Researcher: The target is a helix-turn-helix protein from Terriglobus.
Target sequence: MPPHEVVNPKYGSVATRIFKPLTLEKAVGRVFTELRENKGLKQVDVAAATGYVLRTVGMVERGEKSPTLRTMDNFASFYEVPLETVIRRAKLLRQASTAK
Starting antibody, heavy and light chains: VH: QVQLVQSGAEVKKPGASVKVSCKASGYTFTNNFIQWVRQAPGQGLEWMGEIAAYDGSTEYTENFKDRVTMTRDTSTSTVYMELSSLRSEDTAVYYCARIVLKGIRRTLIMVWGQGTLVTVSS VL: DIQMTQSPSSLSASVGDRVTITCGASENINNSLNWYQQKPGKAPKLLIYGASSLADGVPSRFSGSGSGTDFTLTISSLQPEDFATYYCQNFSIFKFTFGQGTKVEIK

Predicted starting complex, target first:
């Protein structure tokens, strides 16, 4: 017979939903997605207006790559929103994503 | 659970100021963006503005920017909303609230304090 | 700014009635709409988030539908504890805008 083994219980969340906090990239991406959707634009429209290729617009919005400061500033300027406002709202999203 | 506990009811005369406190418990205070919303008797909800507990930065709606000041005290995990030059129409319940993401779509929702009644009368 | 308009402003209903409250947005807000219930002397309580998702602990007689500019909160069979004021809220990471409220009273 195999020996009886008592293992300390691993802690798990039984009564709590576990959602991973948003990364900064995903939070910034969501801010830009909301700005685009509020203007009724498609990603192709943003690409055409800003000069970025469609893949870059999509990757920024999905938070798949960290945009450069220049890219963030160019997107913010296109939407006529200060870059600091984009960052402030991204911080709100990240902090809200860690709330219990 | 995180709880927002507000200070007690206040009675003020026109022209005075009121300072309402909102204390966060059970949560890291500096991670909060605290919203302030008021409700006059029999009326709807009116968003007044917010304070980021992280750095104390604020945004106010146009209707309140000239009379409202929001501050925070990180040592007590408390934010304050001060409304000056009170009028009778400022009689309302004042709520603080925090923002939480909910569900798979990460929808923004408010989680509310219990409210503070401020009565402005002669 | 986006305006949120609720209809009706108030209604009277009996226990067991089907109640329907509407909320219109001045611009397309997709699914960015929450519903709250508020009882006298209490803070608002979340009922529906993202137009149609039921919040935890909310009875299944509550449902939300709609997208774009026209949204509906339905109570399939009104209960005594449902007499309250209901608010729609457009949510955005930039602003929070509320409808003026719909008071549901006992007939």
């Amino acid at each position: 017979m195999p020996p009886h083994e008592v293992v300390n219980p691993k802690y798990g969340s039984v009564a709590t939903r576990i959602f991973k906090p948003l990364t900064l990239e995903k939070a910034v991406g969501r801010v830009f997605t909301e700005l685009r959707e509020n203007k009724g634009l498609k990603q192709v429209d943003v690409a055409a207006a800003t000069g970025y290729v469609l893949r870059t617009v999509g990757m920024v919005e999905r938070g798949e790559k960290s945009p450069t400061l220049r890219t963030m500033d160019n997107f913010a300027s296109f939407y006529e929103v200060p870059l600091e406002t984009v960052i402030r709202r991204a911080k709100l999203l990240r902090q809200a994503s860690t709330a219990k | 659970q995180v709880q927002l506990v507000q200070s007690g009811a206040e009675v003020k005369k026109p022209g005075a100021s009121v300072k309402v406190s909102c204390k966060a418990s059970g949560y890291t205070f500096t991670n909060n963006f605290i919203q302030w919303v008021r409700q006059a008797p029999g009326q709807g909800l009116e968003w007044m503005g917010e304070i980021a507990a992280y750095d104390g930065s604020t945004e106010y709606t146009e209707n309140f920017k000239d009379r409202v000041t929001m501050t925070r005290d990180t040592s007590t995990s408390t934010v304050y909303m001060e409304l000056s030059s009170l009028r009778s129409e400022d009689t309302a319940v004042y709520y603080c609230a925090r923002i939480v993401l909910k569900g798979i779509r990460r929808t923004l929702i408010m989680v509310w304090g219990q409210g503070t009644l401020v009565t402005v009368s002669s | 700014d986006i305006q949120m308009t609720q209809s009706p402003s108030s209604l009277s209903a009996s226990v067991g009635d089907r109640v329907t409250i509407t909320c219109g947005a001045s611009e397309n807000i997709n699914n960015s709409l929450n519903w709250y219930q508020q009882k006298p002397g209490k803070a608002p309580k979340l009922l529906i988030y993202g137009a149609s998702s039921l919040a935890d602990g909310v009875p299944s007689r509550f449902s939300g539908s709609g997208s774009g500019t026209d949204f509906t909160l339905t109570i399939s069979s009104l209960q005594p504890e449902d007499f309250a004021t209901y608010y729609c809220q457009n949510f955005s990471i930039f602003k929070f805008t509320f409808g003026q409220g719909t008071k549901v009273e006992i007939k």

Modeller: Every structure and binding outcome here comes from a structure prediction model; no assay has measured any of it. Numbering runs sequentially along each chain.

Researcher: The first candidate carries heavy-chain F33->L + L101->K + L108->I + light-chain F94->L. In the baseline, F33 (CDR-H1) lies across target R88, K91, L92 and Q95. In CDR-H3, L101 touches A96 and S97, and L108 touches L93. Light-chain F94 (CDR-L3) covers V31, L35, T85 and R89. Say whether this set raises binding.

Modeller: It doesn't; predicted binding drops, so the baseline stays. L33 keeps only L92, and I108 touches nothing steadily. K101 gains hydrogen bonds to the backbone of L93 and A96, while L94 moves to L92 and L93. Losing two aromatic rings probably costs more than the lysine returns, though the edits can't be separated.

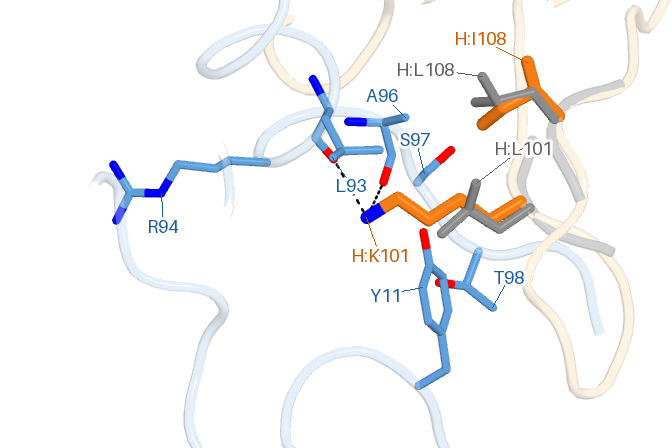
Close-up of heavy-chain L101->K + L108->I near target L93, A96 and S97, with the old side chains gray, the new ones orange and the target blue; the old binder is laid onto the new pose. These views use one predicted model apiece and draw its polar contacts as dashes; only those that persist from model to model count as bonds in the text.

Researcher: Next is heavy-chain L101->F + light-chain I93->R + F94->Y. L101 and F94 touch what they did before. I93 (CDR-L3) packs against V31, E34, R89 and L93, and its backbone bonds to E34 and R89. Classify the effect on interface affinity: enhancing, neutral or detrimental?

Modeller: Detrimental, by a large predicted margin, and the baseline stays. The model finds no reliable pose, so there are no new contacts to read. One plausible factor is R93, which puts a positive charge near target R89.

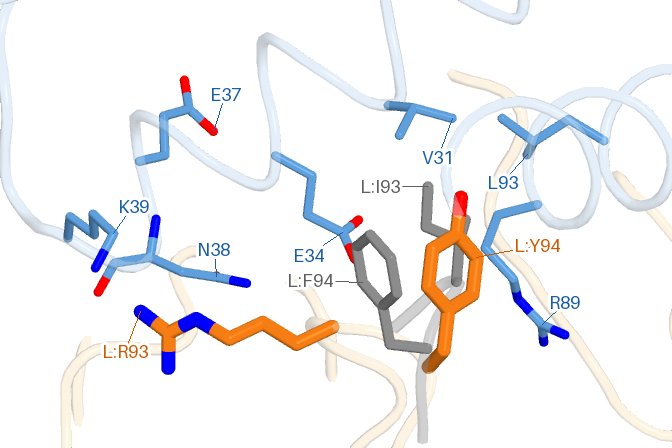
Close-up of light-chain I93->R + F94->Y near target V31, E34 and R89, with the variant laid onto the earlier design's pose.

Researcher: Now heavy-chain A52->N + I104->E + R106->Y. A52 (CDR-H2) only grazes R88, and I104 (CDR-H3) has no steady contact. R106 (CDR-H3) packs on F19, bonds to the backbone of K20, and makes a backbone hydrogen bond to R30. Is this bad news for binding?

Modeller: No, good news: predicted binding rises, and all three edits enter the baseline. N52 hydrogen-bonds to Q95, Y106 packs on L22 and R30, and E104 still touches nothing steadily. The pose shifts too. Replacing a positive side chain near target R30 with an aromatic one may help, but the three edits arrive together.

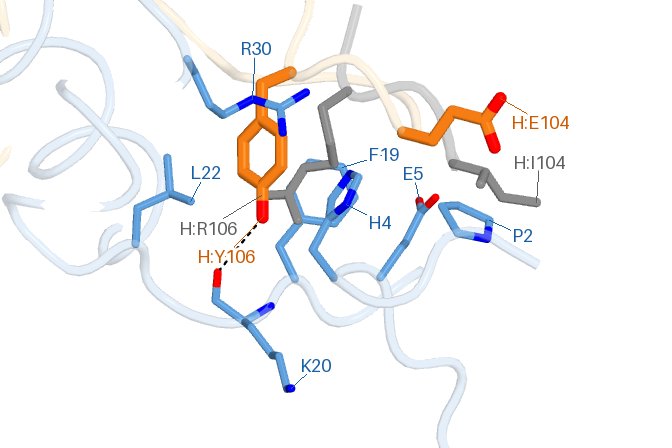
Close-up of heavy-chain I104->E + R106->Y near target F19, K20, L22 and R30.

Researcher: Heavy-chain L101->Y + G103->I + Y106->R + L108->Q, all in CDR-H3. L101 now touches L93, A96 and S97; G103 skims F19; Y106 packs on L22 and R30; L108 sits on L92. Rate the set as positive, negative or null for affinity.

Modeller: Negative, most likely, and strongly so; the baseline stays. Y101 actually spreads over L22, L93, A96 and S97 and bonds to R30. I103 reaches F19, L22 and S97, and Q108 touches L93. R106, however, sets like charge against target R30, a likely contributor to the loss.

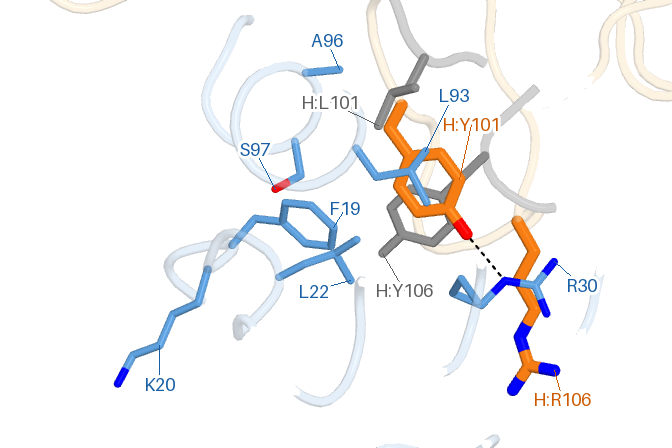
Close-up of heavy-chain L101->Y + Y106->R near target L22, R30, L93 and A96.

Researcher: Heavy-chain N32->S + E104->I + Y106->I. N32 (CDR-H1) grazes Q95, E104 has no steady contact, and Y106 packs on L22 and R30. Does this make the binder a weaker one?

Modeller: Yes, weaker by prediction, and the baseline stays. S32 still grazes Q95, and I104 comes only loosely near R17. I106 keeps a backbone hydrogen bond to R30 but no steady side-chain packing. The missing aromatic surface is a reasonable suspect.

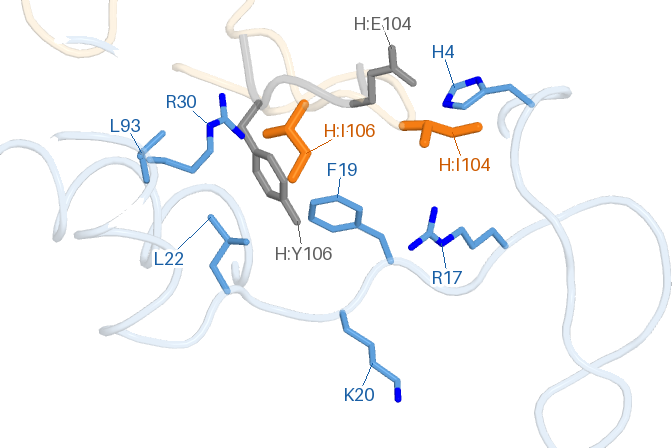
Close-up of heavy-chain E104->I + Y106->I near target R17, L22 and R30.

Researcher: Heavy-chain Y54->I + G103->R + light-chain N30->R + I93->L. Y54 (CDR-H2) grazes Q95, and G103 skims F19. N30 (CDR-L1) bonds to E37 and packs on E37 and N38. I93 packs on L35, T85 and R89, with a backbone hydrogen bond to E34. Can you tell me whether binding gets worse or better?

Modeller: Better, most likely, and all four edits join the baseline. I54 packs on Q95. R103 packs on H4 and bonds to the backbone of K20 and S97. Light-chain R30 forms a salt bridge with E34 and bonds to N38, despite lying near target R30. L93 keeps its backbone bond and packs on E34 and L35. The new charge pairing with E34 probably helps, but no single edit can claim the gain.

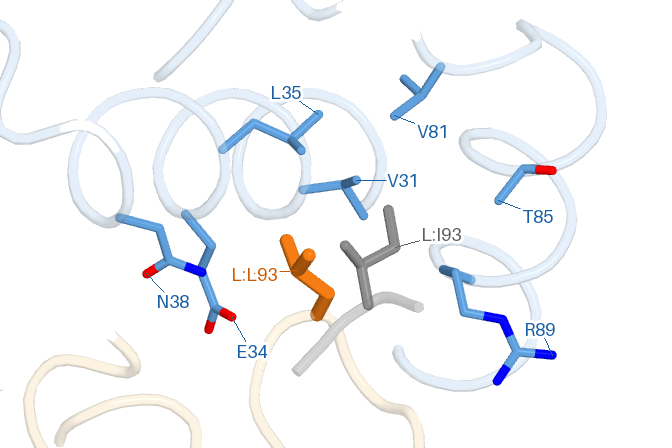
Close-up of light-chain I93->L near target E34, L35, T85 and R89.

Researcher: Heavy-chain N31->L + Y106->W + light-chain R30->N. N31 (CDR-H1) bonds to T98, Y106 now packs on L22, R30 and L93, and light-chain R30 holds E34, E37 and N38. Say whether this raises binding.

Modeller: It doesn't; predicted binding is flat, and the baseline stays. L31 has no steady contact, W106 keeps L22 and R30, and N30 keeps only E37. Several heavy-chain salt bridges to R88 and R89 also disappear, so the contacts don't explain why nothing is lost overall.

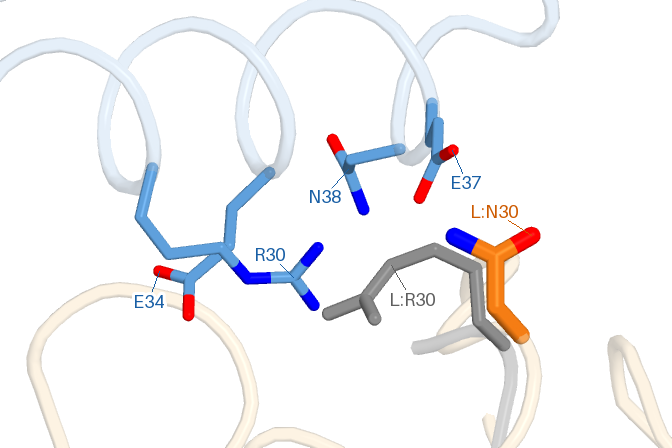
Close-up of light-chain R30->N near target R30, E34, E37 and N38.

Researcher: Heavy-chain R103->Y + Y106->E + light-chain F94->I. R103 and Y106 hold the contacts already described. F94 now packs on R30, V31, E34 and L93, with a backbone hydrogen bond to R89. Enhancing, neutral or detrimental?

Modeller: Detrimental, by prediction; the baseline stays. Y103 packs on F19, E106 forms a salt bridge with R30, and I94 touches L35 and R89. The new charge pair apparently doesn't repay the lost aromatic packing and the lost R103 bonds.

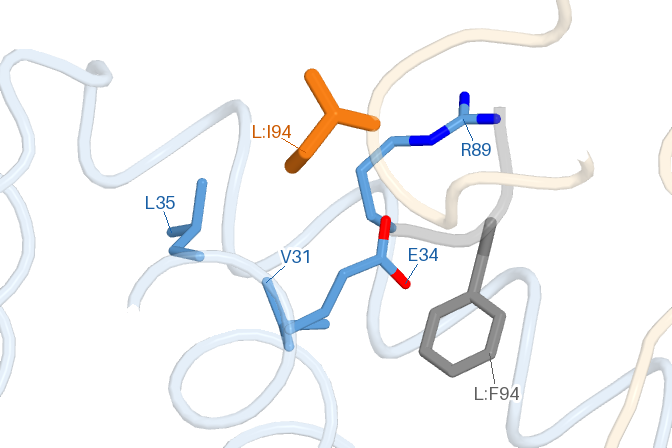
Close-up of light-chain F94->I near target V31, E34, L35 and R89, with the old binder laid onto the new pose.

Researcher: Heavy-chain T58->K + L101->I + L108->F. T58 (CDR-H2) grazes R88, L101 packs on L93, A96 and S97, and L108 lightly touches L92, L93 and A96. Is this bad news for binding?

Modeller: Yes, predicted binding suffers badly, and the baseline stays. K58 still grazes R88, I101 loses L93, and F108 packs on L92 and L93. A positive charge beside R88 may hurt, but these contacts don't account for so large a drop.

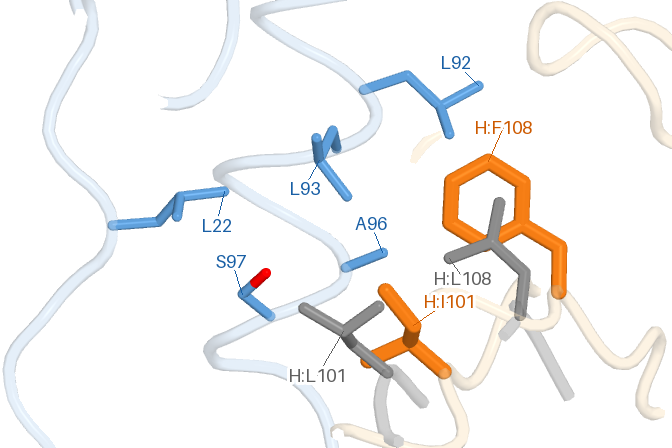
Close-up of heavy-chain L101->I + L108->F near target L92, L93, A96 and S97.

Researcher: Heavy-chain N31->R + N52->I + R98->F. N31 bonds to T98, N52 to Q95, and R98 (CDR-H3) to the backbone of K100. Positive, negative or null for affinity?

Modeller: Negative, most likely, and by a wide margin; the baseline stays. R31 packs on T98, I52 on R88 and F98 on A99. All three original hydrogen bonds are gone, which probably matters more than the packing gained.

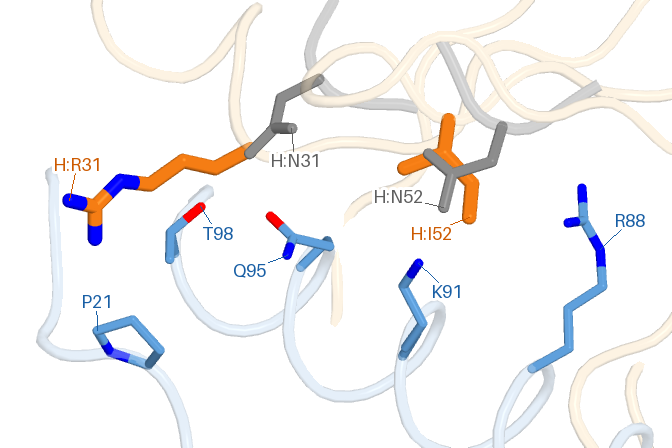
Close-up of heavy-chain N31->R + N52->I near target R88, K91, Q95 and T98.

Researcher: Heavy-chain I54->M + Y106->S + light-chain F94->K. I54 packs on Q95; Y106 and F94 are as before. Does this make the binder a weaker one?

Modeller: Yes, weaker by prediction; the baseline stays. M54 still packs on Q95, S106 bonds to R30, and K94 has no steady contact. A lysine suits this surface poorly, probably because target R30 and R89 are also positive.

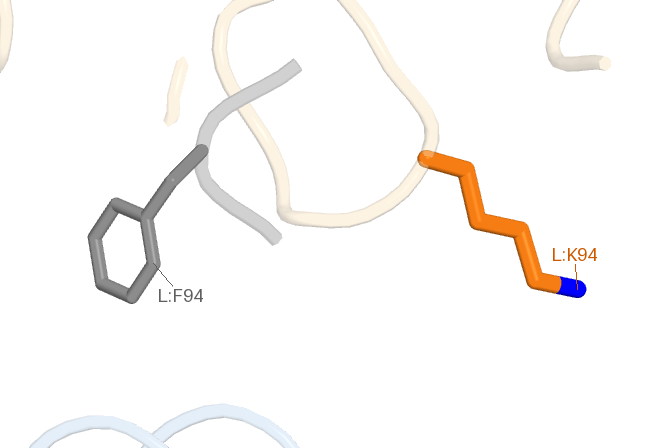
Close-up of light-chain F94->K, with the old binder laid onto the new pose and no target residue close enough to be drawn.

Researcher: Heavy-chain N31->G + N52->K + Y106->V. The old residues bond to T98, bond to Q95, and pack on L22, R30 and L93, respectively. Does binding get worse or better?

Modeller: Worse, most likely, so the baseline stays. G31 makes a backbone hydrogen bond to Q95, and V106 keeps only R30. K52 sits near K91, and the neighboring D55 loses its salt bridge to that lysine. Like charge is a likely part of the problem.

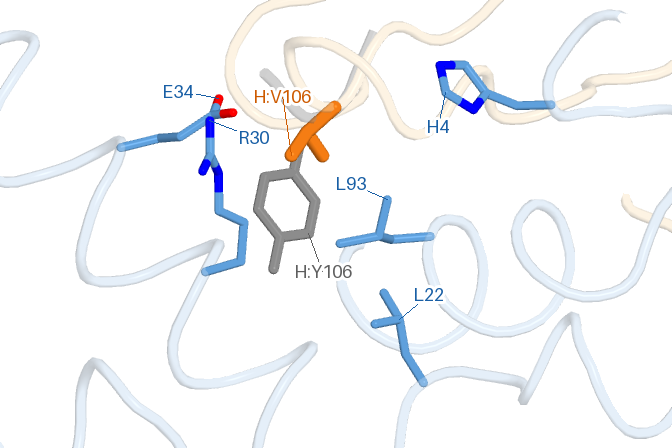
Close-up of heavy-chain Y106->V near target L22, R30 and L93.

Researcher: Heavy-chain I99->D + R103->Y + light-chain S32->M. I99 (CDR-H3) packs on A96, R103 holds H4, K20 and S97, and S32 (CDR-L1) grazes E34. Say whether this raises binding.

Modeller: It doesn't; it lowers predicted binding sharply, and the baseline stays. No reliable pose emerges, so the new contacts can't be read. Putting a charged aspartate where a greasy isoleucine met A96 may contribute.

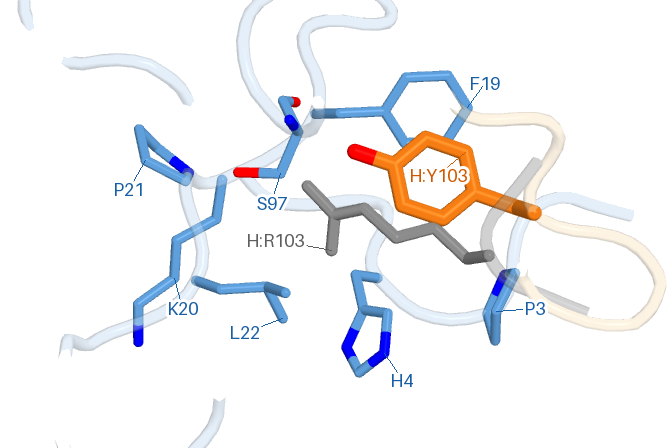
Close-up of heavy-chain R103->Y near target H4, F19, K20 and S97, with the variant laid onto the earlier design's pose.

Researcher: Heavy-chain I54->V + S57->G + Y106->F + light-chain F94->V. S57 (CDR-H2) bonds to R88 through both side chain and backbone; the other three are as before. Enhancing, neutral or detrimental?

Modeller: Detrimental, by prediction; the baseline stays. V54 keeps Q95, G57 keeps only the backbone bond, F106 keeps L22 and R30, and V94 touches only T85. The smaller, non-aromatic V94 probably gives up useful surface.

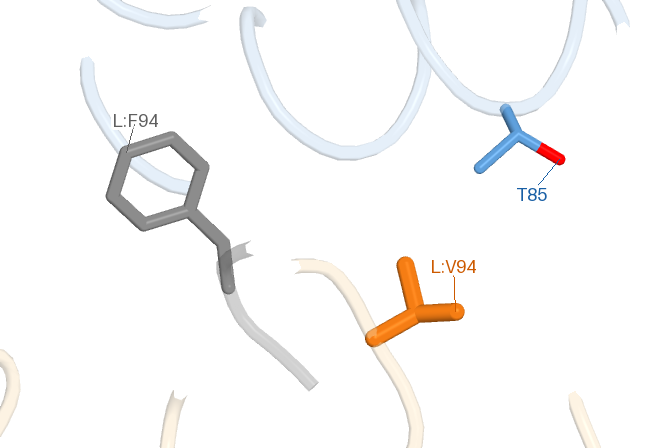
Close-up of light-chain F94->V near target T85, with the old binder laid onto the new pose.

Researcher: Heavy-chain N52->K + R103->E + light-chain S92->N. N52 bonds to Q95, R103 holds H4, K20 and S97, and S92 (CDR-L3) bonds to N38. Is this bad news for binding?

Modeller: Yes, predicted binding suffers, and the baseline stays. K52 again lies near K91, and D55 again loses its salt bridge there. E103 merely grazes F19, while N92 keeps N38. The like charge at K52 and the lost R103 bonds are both plausible causes.

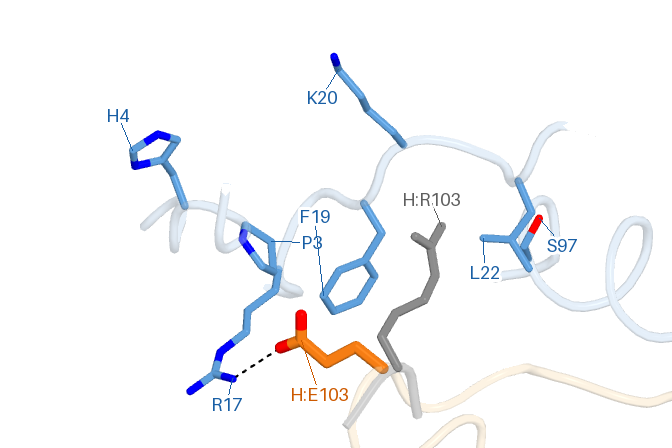
Close-up of heavy-chain R103->E near target H4, F19, K20 and S97.

Researcher: Heavy-chain R103->A + Y106->E + light-chain F94->Y, with all three old residues touching what they did before. Positive, negative or null?

Modeller: Negative, most likely; the baseline stays. A103 packs on F19, E106 packs on and pairs with R30, and Y94 still covers V31, R89 and L93. Alanine can't replace the hydrogen bonds of R103, which may outweigh the new salt bridge.

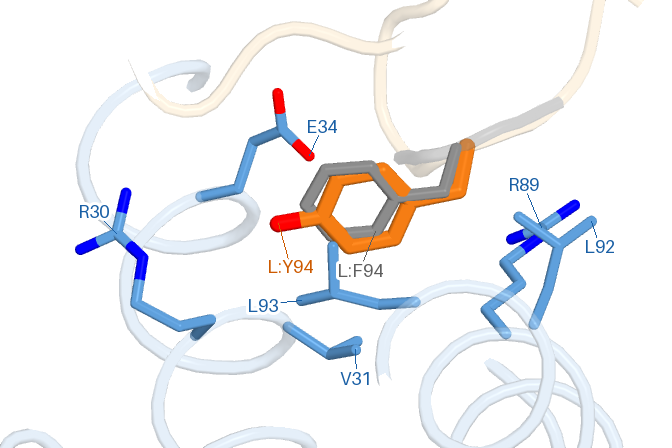
Close-up of light-chain F94->Y near target V31, R89 and L93.

Researcher: Heavy-chain N31->D + D55->Y + light-chain N28->Q. N31 bonds to T98, and D55 (CDR-H2) forms a salt bridge with K91. N28 (CDR-L1) bonds to the backbone of E37 and N38 and packs on N38. Is this a weaker binder?

Modeller: Yes, weaker by prediction; the baseline stays. D31 makes a backbone hydrogen bond to Q95, Y55 only grazes K91, and Q28 keeps just its packing on N38. Losing the charge pair with K91 probably hurts.

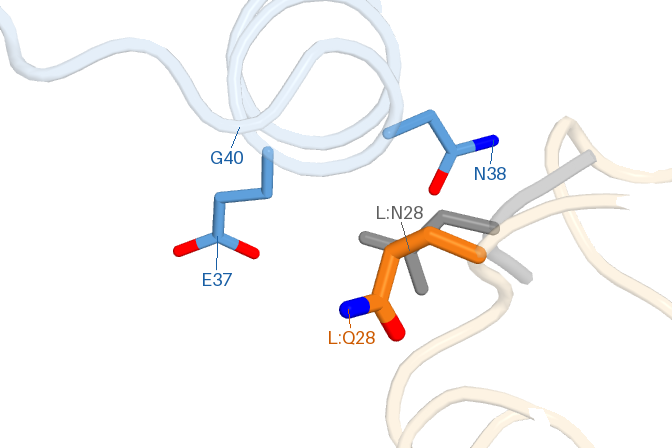
Close-up of light-chain N28->Q near target E37, N38 and G40.

Researcher: Heavy-chain F33->P + I54->M + Y106->H. F33 spans R88, K91, L92 and Q95, I54 packs on Q95, and Y106 holds L22, R30 and L93. Does binding get worse or better?

Modeller: Worse, most likely, and by a lot; the baseline stays. The model settles on no reliable pose. Proline can't supply the aromatic surface of F33, a plausible but unproven cause.

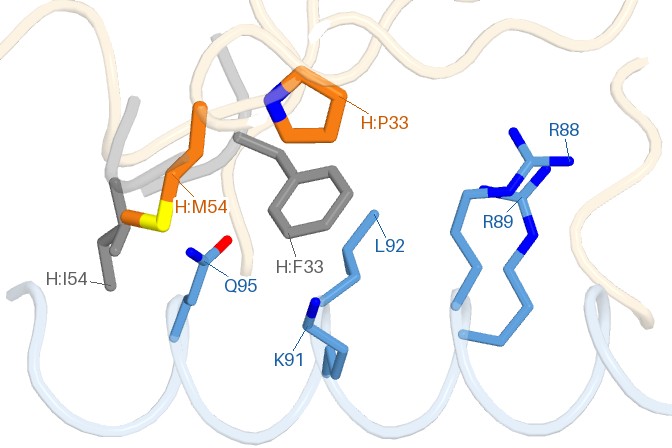
Close-up of heavy-chain F33->P + I54->M near target R88, K91, L92 and Q95.

Researcher: Which design stands at the end?

Modeller: The one with heavy-chain A52->N + Y54->I + G103->R + I104->E + R106->Y + light-chain N30->R + I93->L. It is predicted to bind far better than the start.
Final antibody, heavy and light chains: VH: QVQLVQSGAEVKKPGASVKVSCKASGYTFTNNFIQWVRQAPGQGLEWMGEINAIDGSTEYTENFKDRVTMTRDTSTSTVYMELSSLRSEDTAVYYCARIVLKRERYTLIMVWGQGTLVTVSS VL: DIQMTQSPSSLSASVGDRVTITCGASENIRNSLNWYQQKPGKAPKLLIYGASSLADGVPSRFSGSGSGTDFTLTISSLQPEDFATYYCQNFSLFKFTFGQGTKVEIK

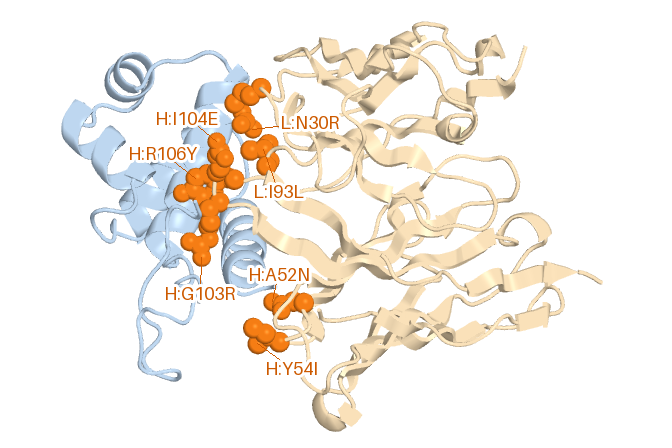
The whole final complex, with the target pale blue, the binder pale orange, and the side chains that differ from the start as orange spheres.

Researcher: So what does this target want from a binder?

Modeller: The predictions favor acids facing its basic helix: heavy-chain E50 and E59 pair with R88 and R89, and D55 with K91. Extra positive charge there looks unwise, since both candidates with K52 do worse. Position 52 seems to suit a neutral, polar asparagine.

Aromatic residues appear to serve heavy-chain 33 and 106 and light-chain 94. At 94, every replacement sits in a losing set, even tyrosine. At 106, tyrosine is the safest choice; tryptophan appears only in the flat candidate, and phenylalanine in a losing one. Heavy-chain L101 is best left as a leucine, and light-chain 93 as a greasy residue.

Arginine is favored at heavy-chain 103, where it reaches the backbone of K20 and S97. At light-chain 30 it pairs with E34, though asparagine there belongs to the flat candidate. Arginine at heavy-chain 106, near target R30, is best avoided. Because edits always arrive in groups, these are leanings, not proof for any single position.